Scientist: Which surface does this minibinder cover on its target, the energy transducer TonB from Spirosoma?

Colleague: An exposed strand edge and the helices and loops around it. The structures are models, and every effect on binding is a computed judgement of the interface, with nothing measured.

Scientist: The target is: MKTLFAYLGMLLMTITLTHGQATKSSLTKDSDFLQLMAKSLRYPQSARQAEKVAKAYIEFKIDDLGKVADISVLNPDNVDTSFKEETKRIMSQLPAQKPIYAGKYVLPVIFVLEGSGRVLKPREEAITFVQSLPKESILSEVYVVGYLQ

The starting binder is: QLDVQFLFIVPLDGSLPEKPFPDADRPLSEEEEREIRYRAFRAVLRERGVPGADDDAAVRRLFEAFLQ

Computed backbone of the complex, before any changes:
Amino acid sequence: MKTLFAYLGMLLMTITLTHGQATKSSLTKDSDFLQLMAKSLRYPQSARQAEKVAKAYIEFKIDDLGKVADISVLNPDNVDTSFKEETKRIMSQLPAQKPIYAGKYVLPVIFVLEGSGRVLKPREEAITFVQSLPKESILSEVYVVGYLQ
Amino acid sequence: QLDVQFLFIVPLDGSLPEKPFPDADRPLSEEEEREIRYRAFRAVLRERGVPGADDDAAVRRLFEAFLQ
Repeated sequence: MKTLFAYLGMLLMTITLTHGQATKSSLTKDSDFLQLMAKSLRYPQSARQAEKVAKAYIEFKIDDLGKVADISVLNPDNVDTSFKEETKRIMSQLPAQKPIYAGKYVLPVIFVLEGSGRVLKPREEAITFVQSLPKESILSEVYVVGYLQ
Repeated sequence: QLDVQFLFIVPLDGSLPEKPFPDADRPLSEEEEREIRYRAFRAVLRERGVPGADDDAAVRRLFEAFLQ
């Protein structure tokens, strides 16, 4: 029995279970938000040259007017300054979002280098805190994949 | 040297990654883009700890199905 097929089955079951939960519109399904993130985030050149990677949990708030505010990194000791600056820069430039999205969120941003094998695990406290949040508050992961020469 | 990156958006509900948003400094051939997308897809699977992600043939078959 192939291990990959078993994981595909588990992924499909997860999708089915998640599909049966609340259907409220979420920020992660907003195509304008996703497009802006995809067009704006870049692997910092200095970090790529130094072969640095990061898994950053970015906490932020959307206020009742849709303004993105209170941007912070929940695991700052595990994230190089270059990644923290890039994600904060981009998120501080986001236009006002729909007021229906008012709330507190965590965005996981993963900077990986293809071929490096380097992995940073977040501190257990940050993982536990993120797991304690409502699932609607935890956004889809954004992977920024850089390449080594 | 190739100066390109791809972003994947992977839902926390465990669904498969959405198609990447390519960002390259020059036009890529279809073959170049496909290979770079494959490498990024594999890197995401490995980072998520998917068992079997180091079996290149299996991962490439999954990647081809994902593109459909």

The opening variant combines I36Y and A43E in the binder's first helix. Ile36 packs against target Tyr147, with a backbone hydrogen bond, and Ala43 touches target Glu114. Is complex formation favoured?

Colleague: Favoured, by prediction, so this becomes the current lead. Tyr36 keeps the old contacts, while Glu43 reaches target Val112, Leu113 and Glu114. Its longer side chain may cover more surface, but the pose shifts, some contacts elsewhere disappear, and neither change can be credited alone.

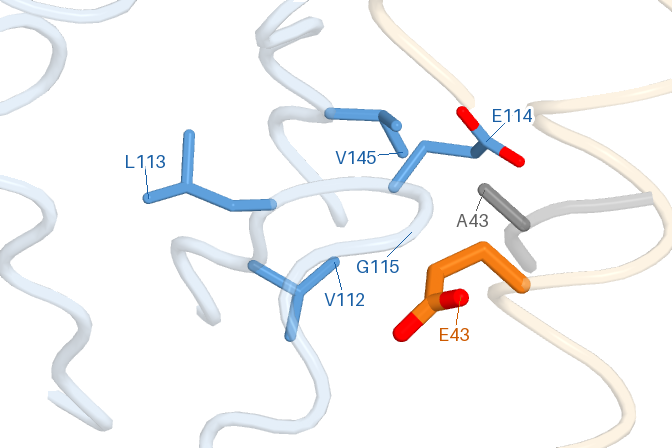
A43E near target Val112, Leu113 and Glu114, with the old side chain gray, the new orange and target residues blue. Dashes in these pictures mark polar contacts in a single prediction; the text counts only contacts that most of the models share.

Scientist: Val10, on the binder's first strand, now only grazes target Glu141. Does V10Y improve binding?

Colleague: No, predicted binding is far worse, with no reliable placement of the binder. A bulky ring may not fit where the strands meet.

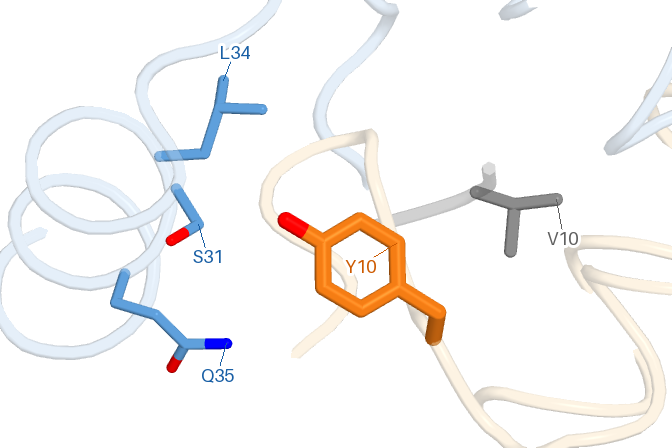
V10Y overlaid on the earlier pose, near target Ser31, Leu34 and Gln35.

Scientist: Binder loop residue Ser15 has no lasting target contact. Would S15Q bind better or worse?

Colleague: Far worse, computationally. The complex has no dependable pose, and the contacts don't explain why.

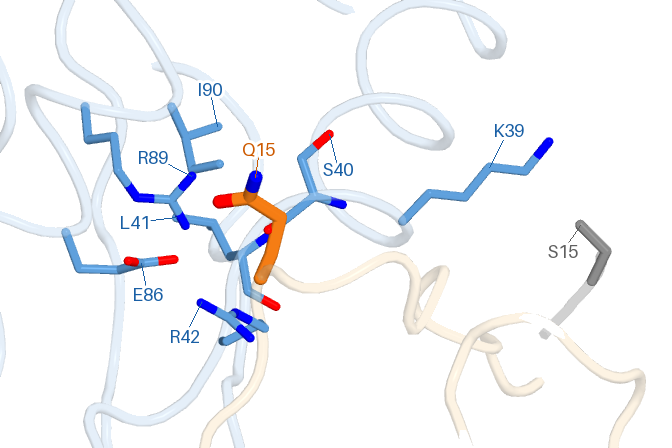
S15Q overlaid on the earlier pose, near target Lys39, Ser40 and Glu86.

Scientist: Asp55, in the binder's second helix, also lacks a steady target contact. Does D55L favour the complex?

Colleague: It is predicted to, and is carried forward. Leu55 makes no steady contact either, but the pose shifts. Binder Gln5, Leu12 and Arg46 gain contacts with target Leu41, Leu139 and Gly117, respectively, while the salt bridge from binder Arg42 to target Glu114 goes. The benefit is presumably indirect.

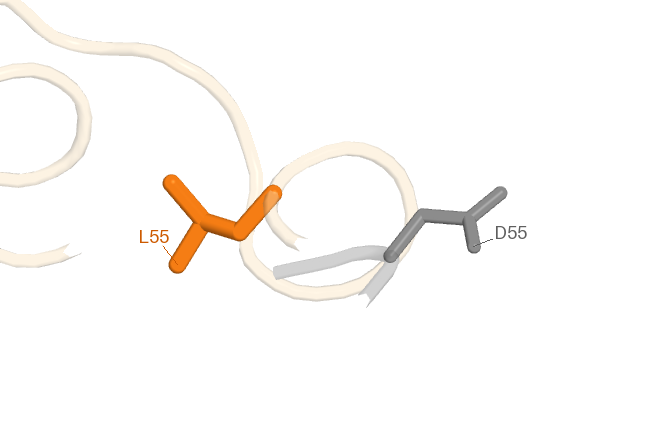
D55L, with the old binder overlaid on the new pose and no target residue close enough to draw.

Scientist: Binder loop residue Asp3 just brushes target Arg48. Does D3N improve binding?

Colleague: No, the prediction is much worse, and the binder finds no convincing pose. Asparagine keeps the size but drops the charge, so attraction to that arginine may matter.

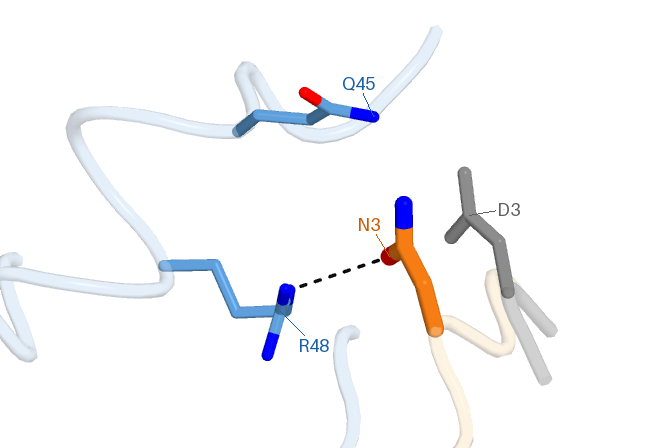
D3N near target Gln45 and Arg48.

Scientist: On the binder's second strand, Phe21 rests on target Ala38, and Asp23 forms a salt bridge with target Arg42. How would F21Y with D23S compare?

Colleague: Better in the models, and both join the current lead. Tyr21 stays on Ala38, and Ser23 hydrogen-bonds to Arg42. That salt bridge seems dispensable, though either change could supply the gain.

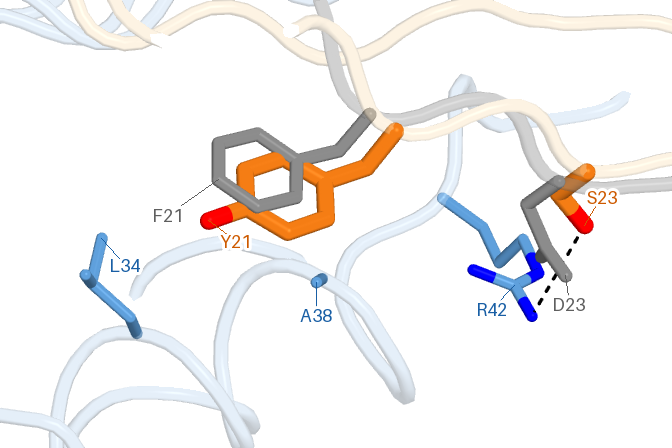
F21Y and D23S near target Leu34, Ala38 and Arg42.

Scientist: Binder loop residue Asp13 has no stable contact. Arg39, in the first helix, lies against target Tyr147 and salt-bridges target Glu114. Do D13E and R39Q favour the complex?

Colleague: They are predicted to disfavour it strongly, leaving no trustworthy pose. Glutamine cannot form that salt bridge, a plausible cause, but D13E may contribute.

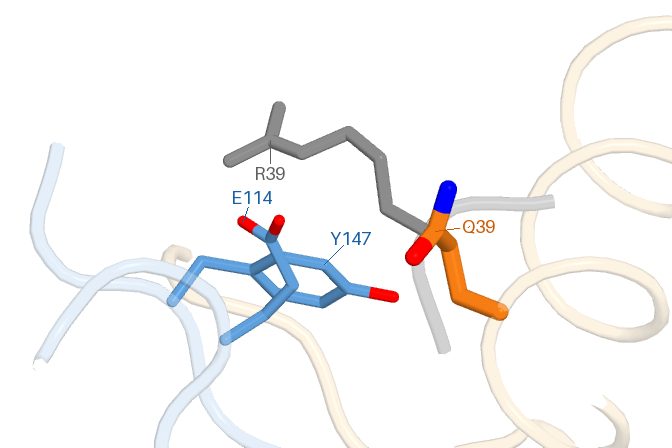
R39Q overlaid on the earlier pose, near target Glu114 and Tyr147.

Scientist: The binder's own Arg48, in the same helix, salt-bridges target Glu141 and leans on target Tyr143. Does R48H help?

Colleague: No, computed binding is worse. His48 packs against Tyr143 and hydrogen-bonds to it, but the salt bridge is gone. Histidine is probably too short and too rarely charged to replace it.

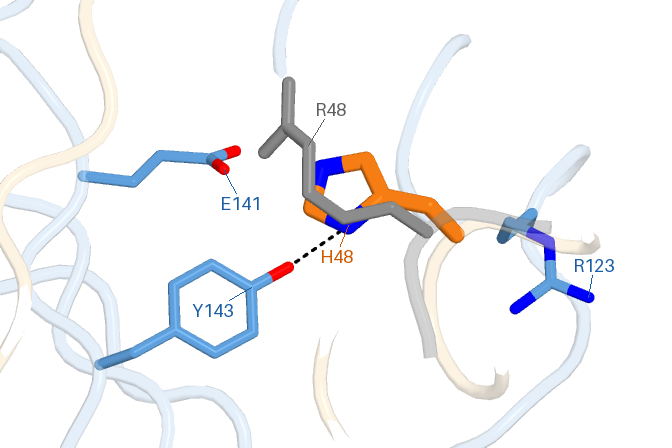
R48H near target Arg123, Glu141 and Tyr143.

Scientist: Binder strand residue Ile9 contacts target Leu34 and Val142, and helix residue Val44 contacts target Tyr143. Would I9V with V44T be better or worse?

Colleague: Worse, as modelled. Val9 keeps Leu34 but loses Val142, and Thr44 stays on Tyr143. Both changes remove nonpolar surface, so either might weaken the packing.

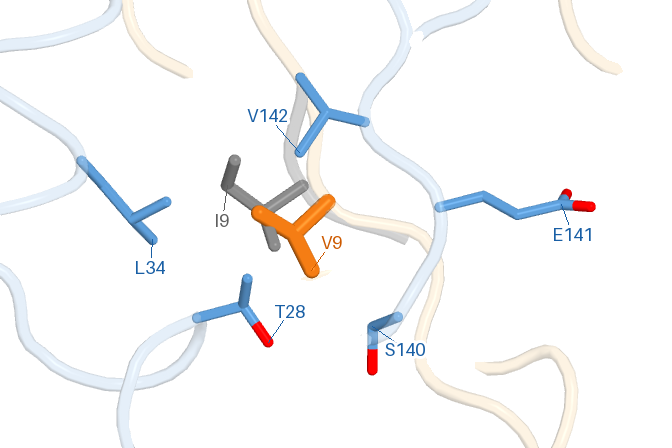
I9V near target Leu34, Glu141 and Val142.

Scientist: What about V44I alone, at that contact with target Tyr143? Is the complex favoured?

Colleague: The prediction is about level, so valine stays. Ile44 adds target Val145, while binder Glu43 loses its contact there, perhaps an even trade.

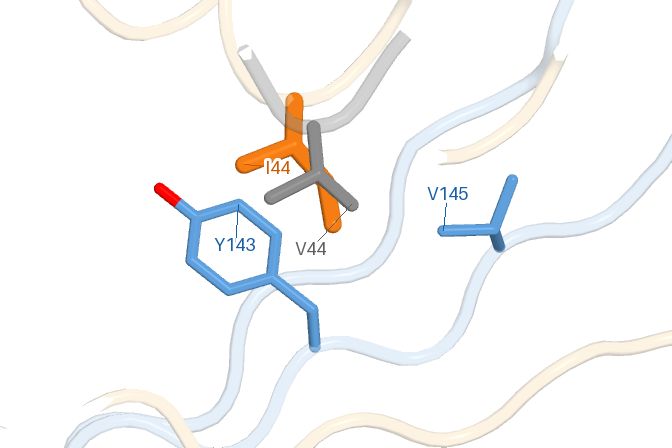
V44I near target Tyr143 and Val145.

Scientist: Binder Ser23 hydrogen-bonds to target Arg42, and Val44 still sits on target Tyr143. Do S23E and V44L improve binding?

Colleague: No, it is expected to be far worse, with no credible pose. Leucine branches differently from valine and isoleucine and may fit poorly, or glutamate may be too long. The pair doesn't separate these possibilities.

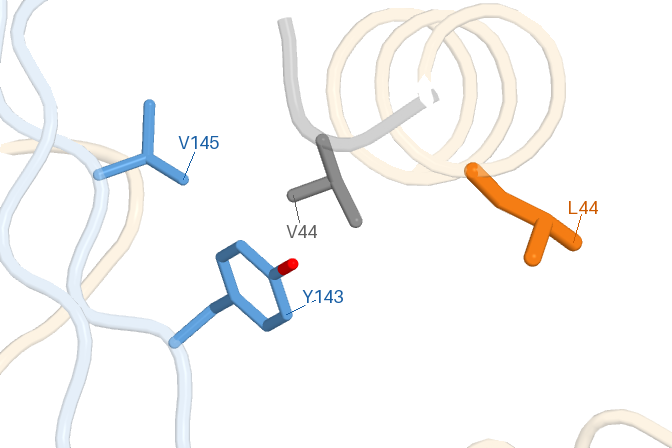
V44L overlaid on the earlier pose, near target Tyr143 and Val145.

Scientist: Leu2, in the binder's opening loop, scarcely reaches target Gln149. How would L2F compare?

Colleague: About the same by prediction, so it isn't kept. Phe2 only skims target Arg48 and Gln149, apparently finding nowhere to bury its ring.

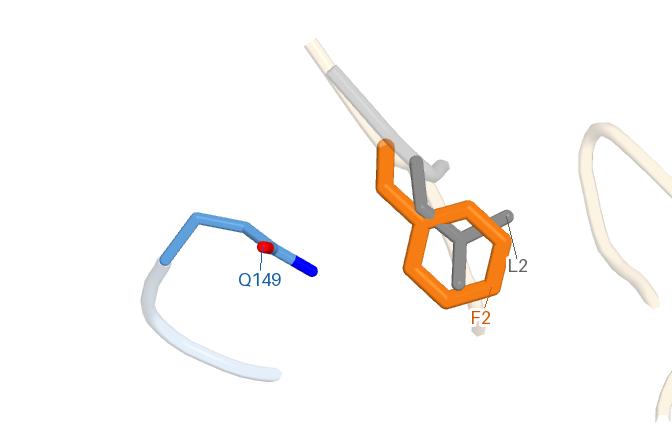
L2F near target Gln149.

Scientist: Ala58, in the binder's second helix, makes no consistent target contact. Is the complex favoured by A58V?

Colleague: Favoured in the models, and it enters the current lead. Val58 packs against target Leu4, so the larger nonpolar side chain probably bridges a gap between helices. Binder Leu7 also trades target Met37 for Ala38.

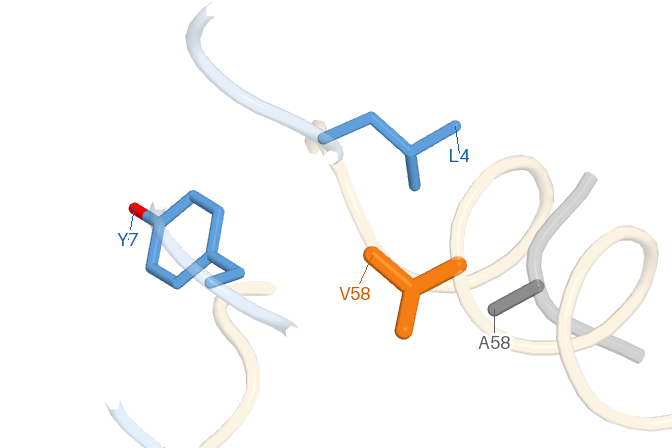
A58V near target Leu4 and Tyr7.

Scientist: Binder Phe6 pairs its backbone with target Val145 and packs against Tyr147. Binder Glu43 lies across target Val112, Leu113, Glu114 and Val145. Do F6W and E43W improve binding?

Colleague: No, predicted binding falls sharply, and no pose is dependable. Either tryptophan could overcrowd this closely packed region.

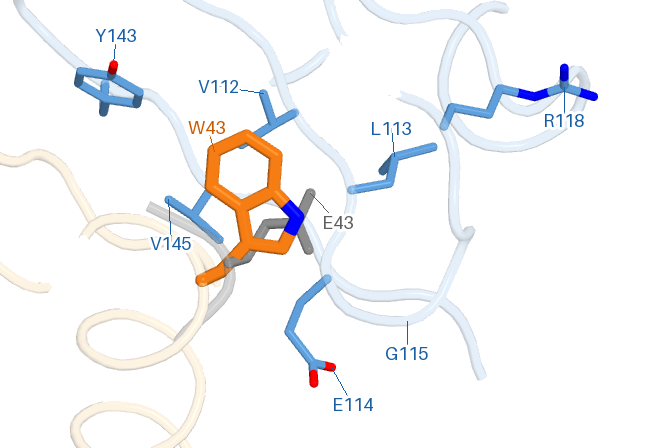
E43W near target Val112, Glu114 and Val145.

Scientist: Binder Leu2 now lightly touches target Arg48. Would L2Q bind better or worse?

Colleague: Worse, by prediction. Gln2 settles against that arginine, but binder Asp3 loses its salt bridge to it. Glutamine may displace a more useful partner.

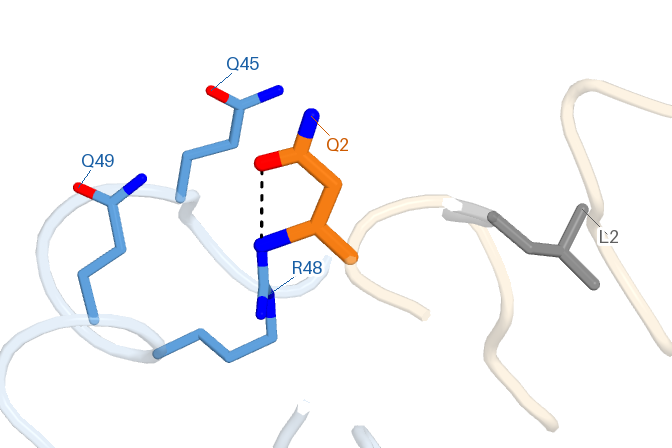
L2Q near target Gln45, Arg48 and Gln49, with the old binder overlaid on the new pose.

Scientist: The current lead has that Asp3 salt bridge, plus binder Arg39 against target Glu114 and Tyr147. Do D3E and R39L favour the complex?

Colleague: They disfavour it, computationally. Glu3 keeps the bridge and adds a hydrogen bond to target Gln45. Leu39 touches Glu114 but loses the charge pairing and Tyr147. That loss is the likelier cause, even though binder Arg42 now bridges to Glu114, but it isn't isolated.

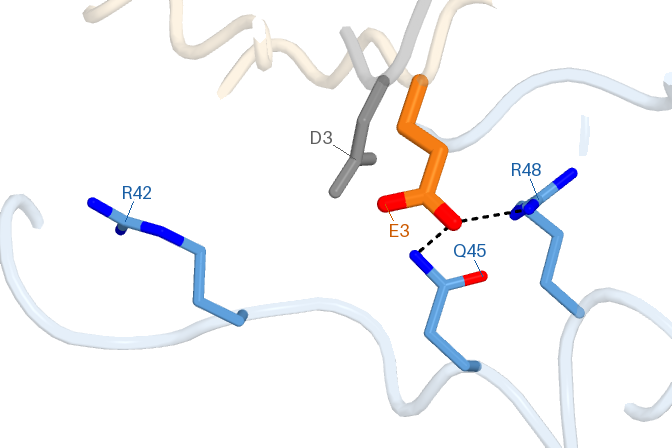
D3E near target Arg42, Gln45 and Arg48.

Scientist: Binder Ile9 rests on target Leu34. Does I9T improve binding?

Colleague: No, the prediction is far worse. Thr9 still touches Leu34, but binder Leu12 and Glu47 lose target Leu139 and Ile110, respectively. A smaller, polar side chain probably suits this greasy patch poorly, consistent with the I9V variant.

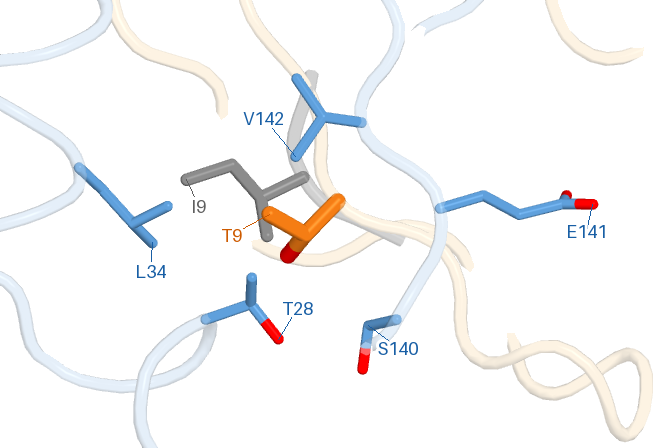
I9T near target Leu34, Glu141 and Val142.

Scientist: Binder strand residue Leu7 nestles among target Ala38, Leu41, Val142 and Val144. Arg61, in the second helix, touches target Leu4. How would L7I with R61W compare?

Colleague: Worse, as modelled. Ile7 loses Val142, and Trp61 has no steady target contact. Either lost contact could account for it.

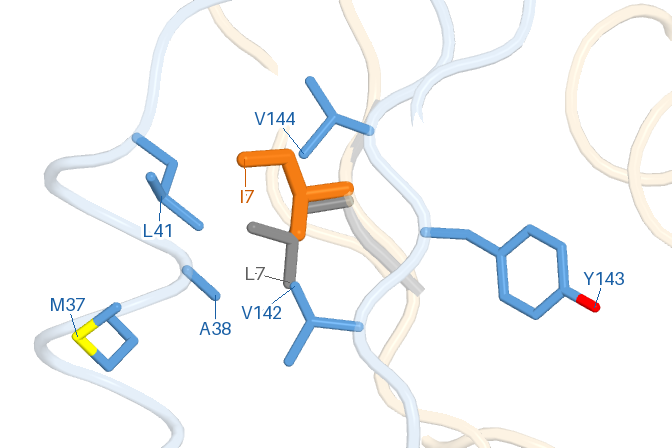
L7I near target Ala38, Leu41, Val142 and Val144.

Scientist: Take F6N with R61L, where binder Phe6 pairs with target Val145 and covers Tyr147, and Arg61 touches target Leu4. Is the complex favoured?

Colleague: It is strongly disfavoured by prediction. Asn6 keeps the backbone pairing but swaps packing on Tyr147 for a hydrogen bond, and binder Phe8 loses target Val145. Leu61 still touches Leu4, so the missing ring is the likelier culprit, though unproven.

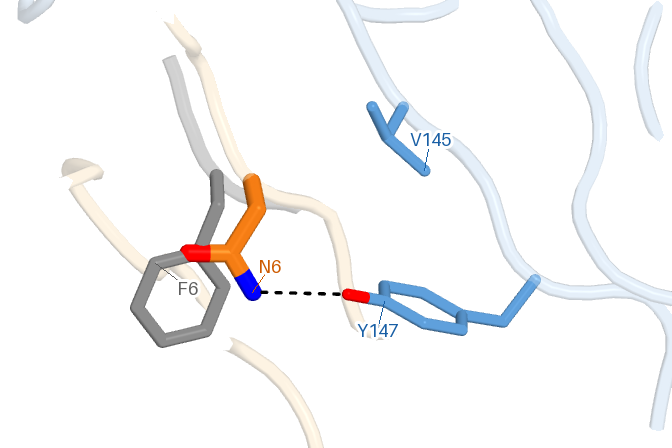
F6N near target Val145 and Tyr147.

Scientist: Which design is best overall?

Colleague: The one carrying F21Y, D23S, I36Y, A43E, D55L and A58V, with a confidently modelled interface and far better predicted binding than the start.

Its sequence is: QLDVQFLFIVPLDGSLPEKPYPSADRPLSEEEEREYRYRAFREVLRERGVPGADLDAVVRRLFEAFLQ

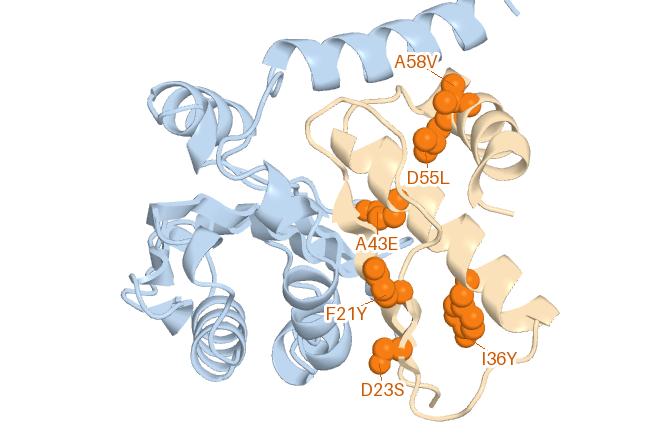
The final complex, with the target pale blue, the binder pale orange and changed side chains as orange spheres.

Scientist: So what does this target want from a binder?

Colleague: The predictions favour a strand whose positions 6, 8 and 10 pair with the backbone of target Val145, Tyr143 and Glu141. It does best with phenylalanine at 6, leucine and isoleucine at 7 and 9 for the nonpolar patch, and compact valine at 10. On the helices, they favour valine or isoleucine at 44 over target Tyr143, and valine at 58 against target Leu4.

Charges appear to anchor the edges: binder Asp3 with target Arg48, binder Arg39 with target Glu114, and binder Arg48 with target Glu141. Tyr21, Ser23, Tyr36 and Glu43 are supported only as paired changes, and Leu55 seems to act indirectly.

The models argue against removing those charges, crowding the strand with larger rings, or making its nonpolar contacts polar. They also caution against treating contact-free positions such as Ser15 as safe to change.